Fitting a minibinder to an anti-sigma factor antagonist

A binder at this site has to cover greasy side chains while satisfying the polar groups beside them. The target, an anti-sigma factor antagonist from Chlorobiales, presents a mostly helical surface where isoleucine, valine and methionine lie among serines, threonines and charged residues. Burying the first group is generally favorable, whereas burying the second costs energy unless new partners replace the displaced water.

Target sequence: MHVKEHEESGIVVLKLKGDLLGGDDYQTFKDTLKKYISEGKKDFVIDLRKVTYINSSGIGMLVSGMTTVTNAEGTFKLANVEQNIHNVFTITNLISIFDVYETLEDALNAE

Starting minibinder, 73 residues: KLKNQPEYLEMLKDLKEFIYKWLGTESEELEELFERGYDIIMNSETEEEMDRKMLEVYKEMFKLAVELKREQQ

Predicted structure:
Amino acid sequence: MHVKEHEESGIVVLKLKGDLLGGDDYQTFKDTLKKYISEGKKDFVIDLRKVTYINSSGIGMLVSGMTTVTNAEGTFKLANVEQNIHNVFTITNLISIFDVYETLEDALNAE
Amino acid sequence: KLKNQPEYLEMLKDLKEFIYKWLGTESEELEELFERGYDIIMNSETEEEMDRKMLEVYKEMFKLAVELKREQQ
Repeated sequence: MHVKEHEESGIVVLKLKGDLLGGDDYQTFKDTLKKYISEGKKDFVIDLRKVTYINSSGIGMLVSGMTTVTNAEGTFKLANVEQNIHNVFTITNLISIFDVYETLEDALNAE
Repeated sequence: KLKNQPEYLEMLKDLKEFIYKWLGTESEELEELFERGYDIIMNSETEEEMDRKMLEVYKEMFKLAVELKREQQ
């Protein structure tokens, strides 16, 4: 998994690429979130457009990230859940648990 | 014993914390599912076994959490 980071209007955008399998990716992802939170930046959009596969540990990683951010009283939004992983989000009801947007623009403009 | 067992336990702990905060209450049925998740992480011999079993627990857990949330309306 690779992460590209940028900021848009005070919101941290994390663009994930590849497979979300947990493992070492978990520490990288959580450290990235904690870095921004320590800087006072607590509103995140996770862009999943280039995520090709997710397993149960990848789901756990995303939930752990959301927990970390919401404990800091921030926001944790998902964008661009592509067709190849959309089914996993639907059958697990993650679409109802996460704050999910069809596009990055929608996520950035949401309240 | 799984290589990343501590990380998987931390993920489950975070999930439990989130769900109970999101619901504003605890649930005996959800607690049983969290215990099943713990047992799967502790007892699975391979990542594949854990992944398969945990996905089924997540399906049940999130379905129940969403139903409980809707009942609060």

A script chose the swaps and made each variant from the running best, initially the starting design. All structures and effects on binding were computed predictions rather than measurements. Residues below belong to the binder unless labelled as the target's.

1. The first variant combined E10->K, D14->S and F18->H in helix 1. E10 and D14 had formed salt bridges with target K30, while F18 lay against target M66, T67 and I97. Binding was predicted to be far worse. The new side chains could not be placed reliably, so losing both acids and a hydrophobic ring is only a plausible explanation.

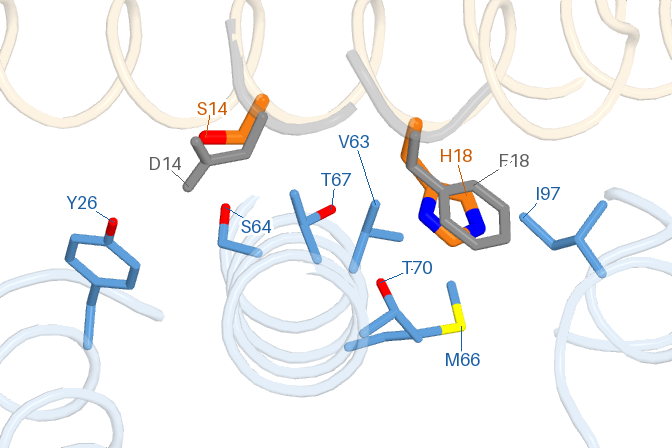
D14->S and F18->H near target S64, M66, T67 and I97, with old side chains gray, new ones orange and target residues blue. Throughout, dashed lines are the polar contacts of just the one model drawn; a bond that most other predictions lack is treated as absent in the text.

2. E10->Y alone replaced the glutamate that hydrogen-bonded to target Y26 and paired with target K30. The swap was predicted to impair binding. The tyrosine only grazed target Y26, suggesting that a ring was a poor substitute for the acid's polar bonds.

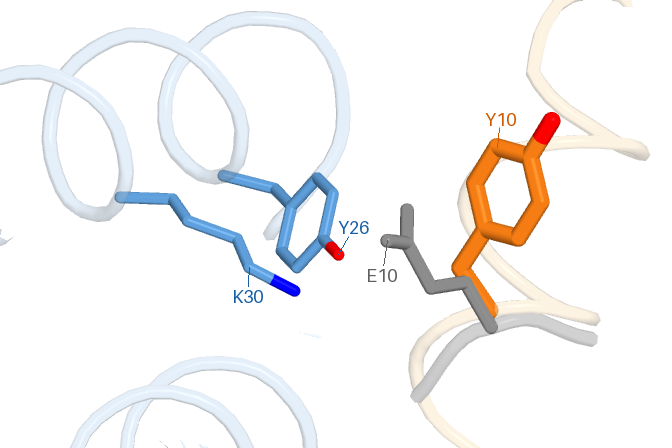
E10->Y beside target Y26 and K30.

3. E10->K reversed that same charge, and E17->Q changed a hydrogen-bond partner of target N71. This variant was predicted to bind worse. Both new residues made only glancing contact, and lysine probably suited the neighborhood of the positive target K30 poorly.

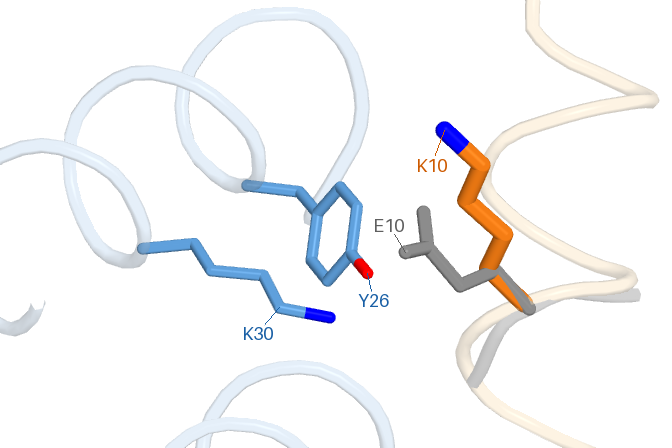
E10->K beside target Y26 and K30.

4. Y8->S and F62->V shrank two aromatics. Y8 had touched target S57, and F62, in helix 3, had covered target T92, L94 and I97. Together they were predicted to destabilize the complex greatly. S8 hardly reached its partner, V62 met target N93 instead, and W22 lost target I97. Less buried hydrophobic surface was the likely cost.

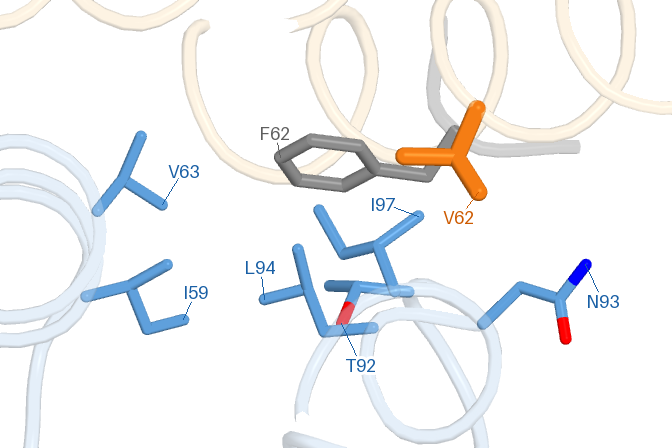
F62->V among target T92, N93, L94 and I97.

5. Next came D14->E and D51->M. D14 had engaged target K30, S64 and T67, while D51 in helix 3 hydrogen-bonded to target S56. The pair was predicted to bind much worse. E14 kept the salt bridge but lost target T67, and M51 could hydrogen-bond only through its backbone. Either site may have needed aspartate's short, polar reach.

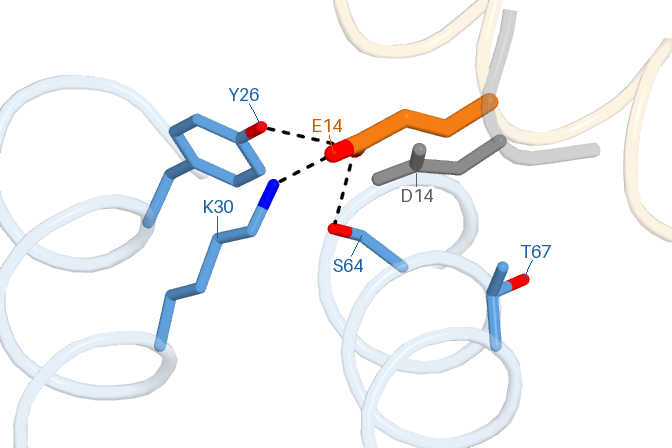
D14->E with target Y26, K30, S64 and T67.

6. E10->L and D14->R replaced both acids near target K30, and Y58->W enlarged a ring resting on target S56 and I59. The combination was predicted to impair binding severely. Although W58 added a hydrogen bond to the backbone of target S56, both salt bridges vanished, and R14 sat close to target K30, where repulsion was likely.

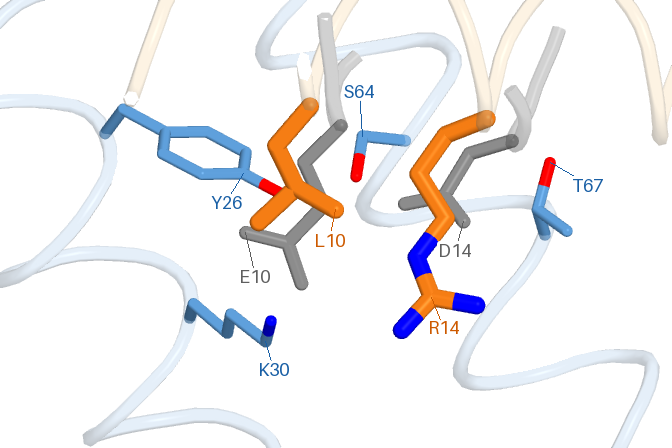
D14->R and E10->L with target Y26, K30, S64 and T67.

7. F18->Y and F62->W altered the two phenylalanines that shared target I97. The complex was predicted to be far less stable. Y18 lost target T67, W62 traded target T92 for N93, and nearby D14, E17 and W22 lost contacts too. The bulkier rings may have pushed their neighbors out of position.

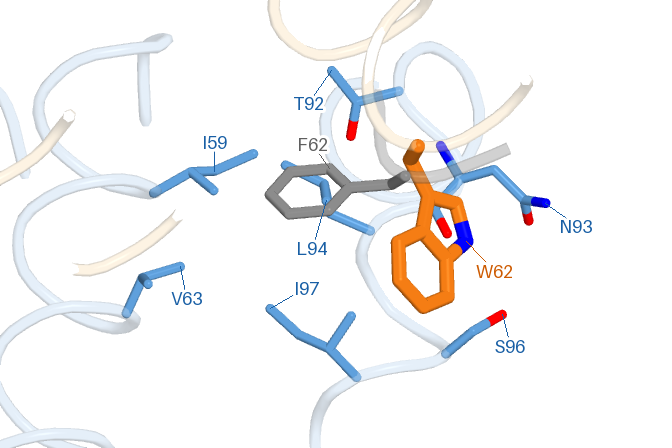
F62->W among target T92, N93, L94 and I97.

8. L55->A trimmed a helix 3 leucine that only brushed target S56, I59 and T92. It was predicted to impair binding. Alanine retained a faint touch on target S56, while K59 and F62 both slipped off target T92, so the leucine's bulk probably supported the surrounding packing.

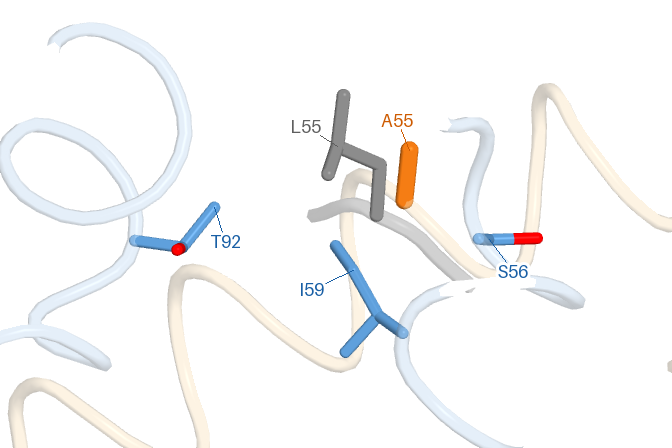
L55->A near target S56, I59 and T92.

9. This variant carried E10->P, D51->E and K63->R. E10 had engaged target Y26 and K30, D51 target N55 and S56, and K63 had skimmed target N93. It was predicted to bind far worse. E51 gained hydrogen bonds to target S57 and R63 stayed peripheral. Those gains were probably outweighed by proline, which removed a salt bridge and tends to disrupt helices.

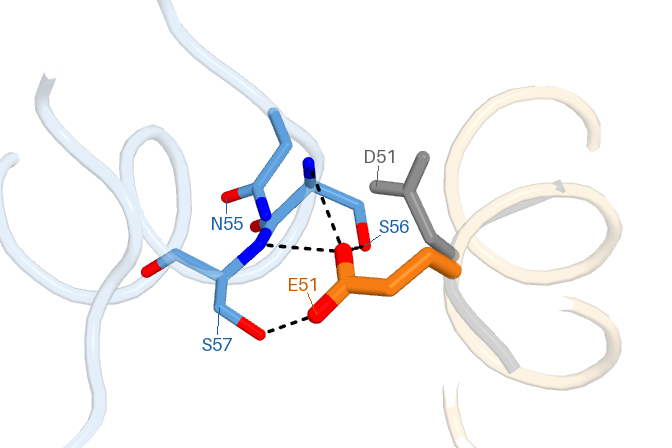
D51->E beside target N55, S56 and S57.

10. L15->M exchanged a helix 1 leucine lying against target V63 for an unbranched side chain. The swap was predicted to improve binding and entered the running best. Methionine touched the same valine, so the contacts did not explain the gain.

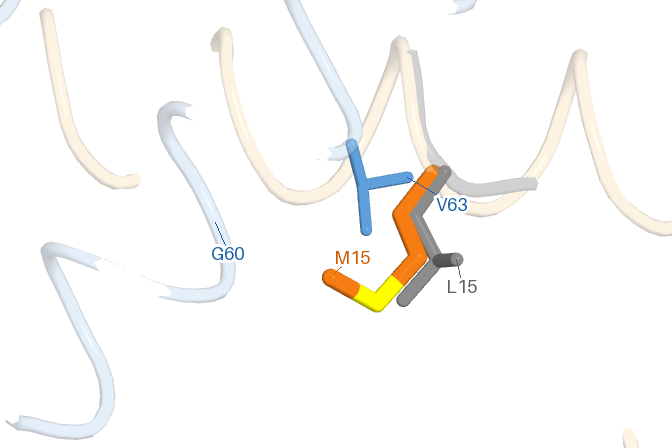
L15->M near target G60 and V63.

11. E7->V, M11->T and V66->Y came together. E7 had touched target Y26, M11 had spanned target Y26, S57, G60 and M61, and V66 had grazed target N93, S96 and I97. Much worse binding was predicted. V7 added target G23 and Y66 leaned on target S96, but T11 no longer reached target S57 or M61, possibly because it was too short.

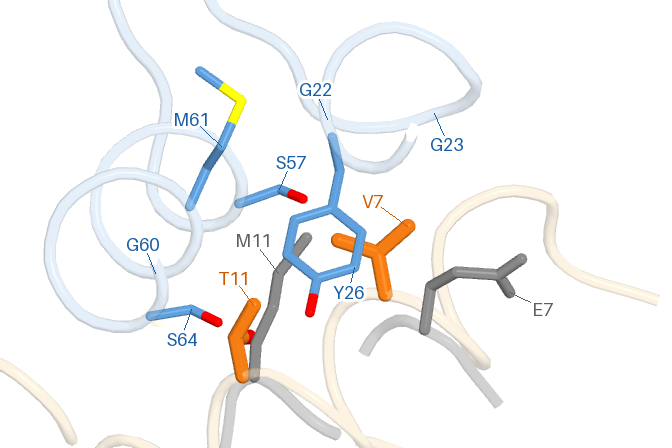
M11->T and E7->V with target G23, Y26, S57, G60 and M61.

12. E7->K, E17->D and K63->E changed a neighbor of target Y26, a partner of target T67 and N71, and a loose contact of target N93, respectively. They were predicted to destabilize the complex strongly. K7 gained a salt bridge to target D24 and E63 remained marginal, while D17 lost steady contact. The shorter acid may have contributed, though it was not tested alone.

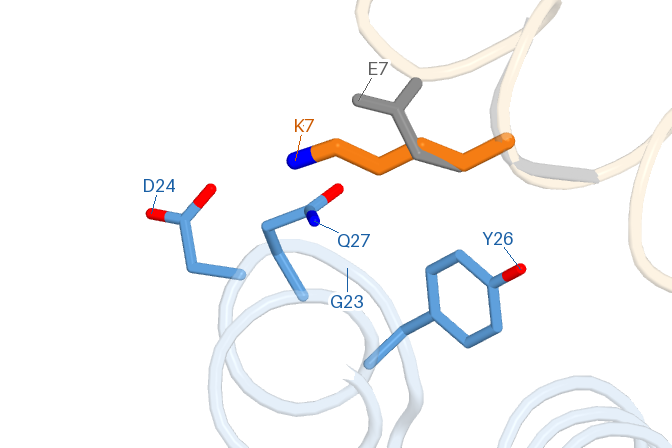
E7->K near target G23, D24 and Y26.

13. D14->L, M15->W and E17->D reworked the middle of helix 1, where D14 hydrogen-bonded to target S64, M15 touched target V63 and E17 reached target N71. This set was predicted to impair binding greatly. W15 spread across target I59, G60 and V63, but Y58 lost target I59, and the bonds to target S64 and N71 disappeared. Crowding and lost polar partners could both have mattered.

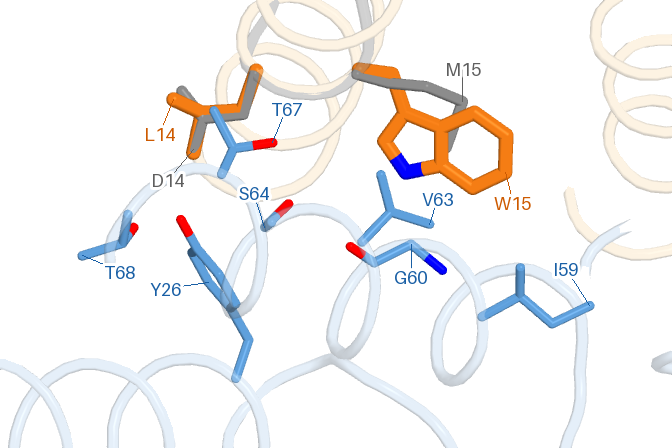
D14->L and M15->W with target I59, G60, V63, S64 and T67.

14. N4->Y, in the loop before helix 1, accompanied E7->Q and M15->A. The old residues had rested on target G23, Y26 and V63, respectively. Predicted to bind better, this variant became the running best. Y4 hydrogen-bonded to target D24 and Q7 to the backbone of target G23. A15 largely withdrew from target V63, which F62 now touched. The added bonds may have helped, but no single swap could be credited.

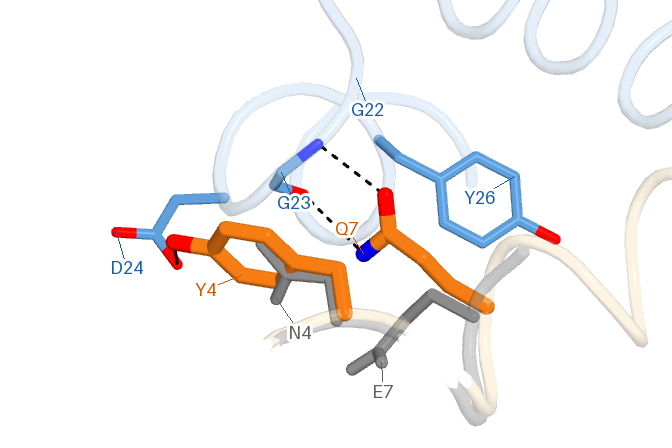
E7->Q and N4->Y beside target G22, G23, D24 and Y26.

15. A15->T enlarged the alanine that scarcely reached target V63 and T67. Predicted binding was essentially unchanged, and alanine stayed. Threonine took up contact with target V63 as F62 gave it up, perhaps an even trade.

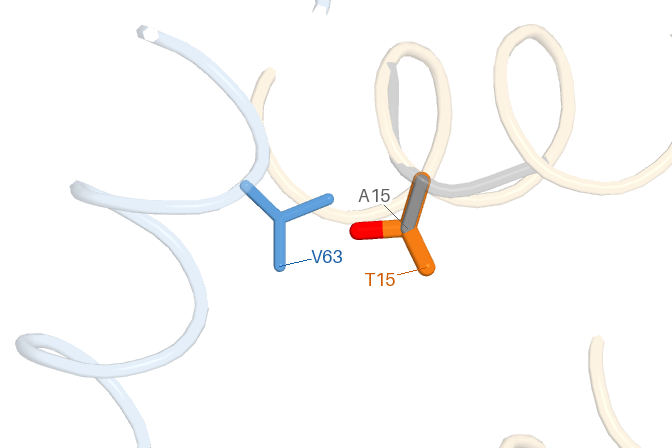
A15->T next to target V63.

16. L55->F and K59->R changed helix 3, where L55 sat loosely near target S56, I59 and T92, and K59 lay on target I91 and T92. The pair was predicted to stabilize the complex and was carried forward. F55 nestled against target I59, V88, I91 and T92, while R59 kept lysine's partners. Better filling of this largely hydrophobic patch would fit the earlier alanine result, although arginine's share could not be separated.

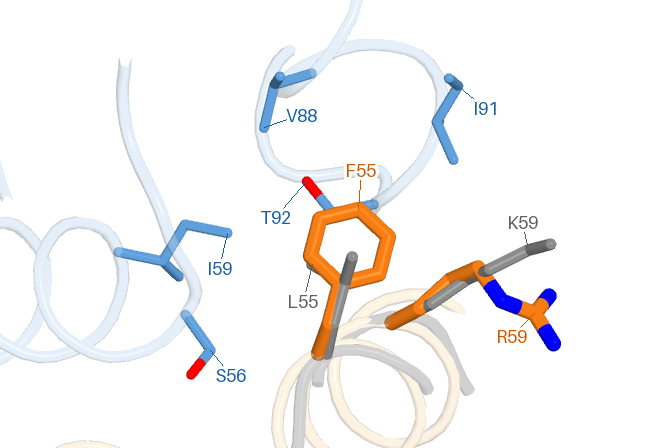
L55->F and K59->R with target I59, V88, I91 and T92.

17. E10->S and D14->L replaced the partners of target K30, and V66->N replaced a valine lying on target S96 and I97. The variant was predicted to bind far worse. S10 still hydrogen-bonded to target Y26, and N66 bonded to target N93 and S96. These neutral bonds apparently could not offset the lost salt bridges and packing.

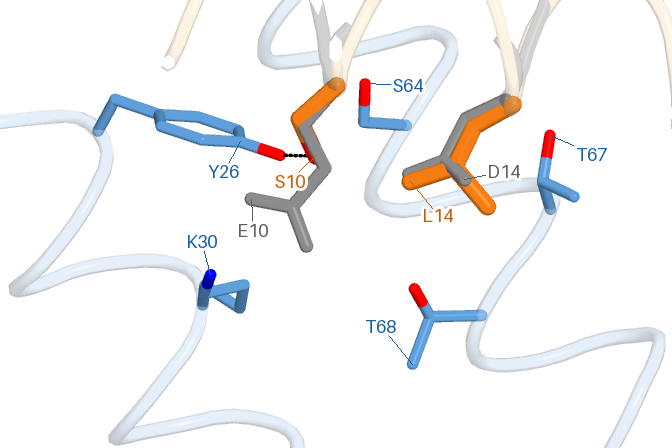
D14->L and E10->S with target Y26, K30, S64 and T67.

18. E17->Y, F18->S and W22->A changed a partner of target N71 and two rings touching target I97. They were predicted to impair binding. Y17 preserved the hydrogen bond, but S18 only skimmed target M66 and T67, and A22 made no lasting contact. Uncovering the hydrophobic patch was the probable cause.

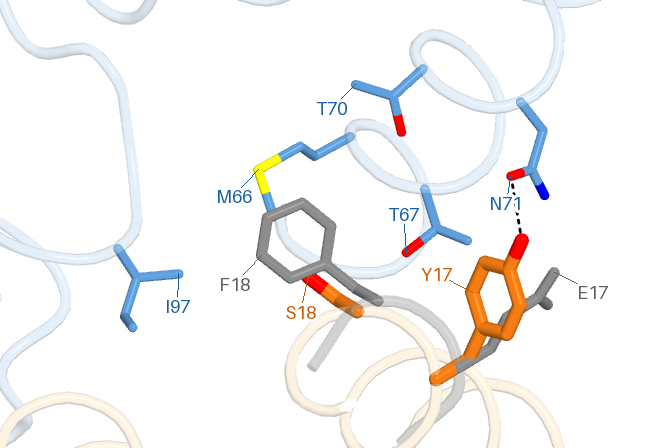
F18->S and E17->Y near target M66, T67, N71 and I97.

19. W22->Y put a smaller aromatic where tryptophan had met target I97. The variant was predicted to bind about equally well, so the running best kept W22. Tyrosine held the same contact, suggesting that either ring could serve, although F55 lost target I91 and F62 lost target I97.

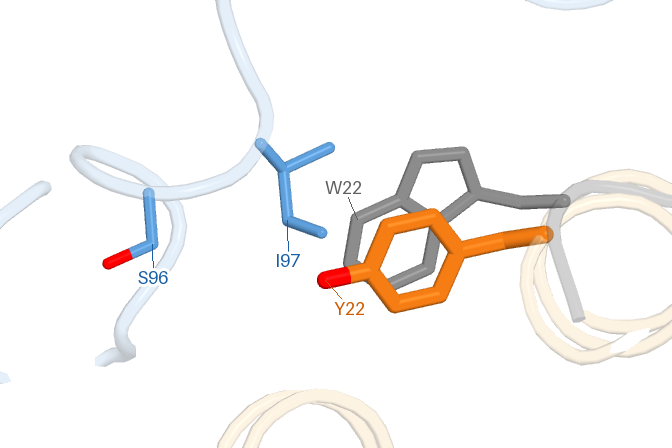
W22->Y beside target S96 and I97.

The overall best was variant 16, carrying N4->Y, E7->Q, L15->A, L55->F and K59->R relative to the start. It was predicted to bind far better than the starting design, with a confidently modelled interface.

Final sequence: KLKYQPQYLEMLKDAKEFIYKWLGTESEELEELFERGYDIIMNSETEEEMDRKMFEVYREMFKLAVELKREQQ

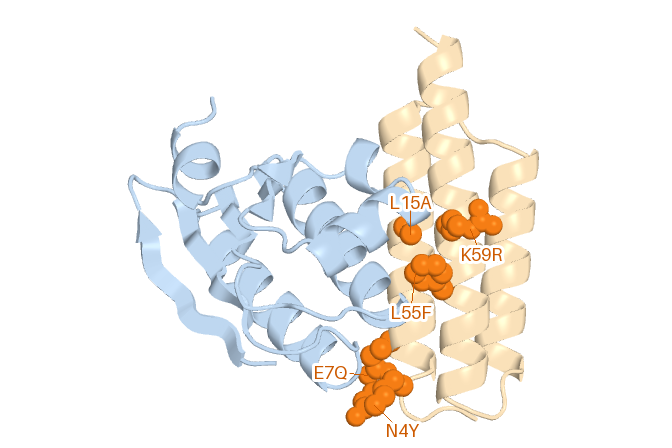
The final complex, with the target pale blue, the binder pale orange and side chains that differ from the start as orange spheres.

For this target, the predictions favored two helices combining precise polar contacts with aromatic packing. Helix 1 did best with acids at E10 and D14 facing target K30, a long hydrophobic M11 over target G60, and E17 reaching target N71. F18, F62 and an aromatic at position 22 covered the patch around target I97. On helix 3, the favored design had D51 bonding to target S56, and F55 with R59 against target I91 and T92. Y4 and Q7 extended the interface around target G23, D24 and Y26, and in their company position 15 could be small.

The predictions disfavored removing or reversing the negative charge near target K30, and shrinking position 55. Variants that shortened M11 or E17, or resized F18 or F62, also fared poorly, though always alongside other swaps. New hydrogen bonds or salt bridges repeatedly failed to rescue predicted binding when these central contacts were lost.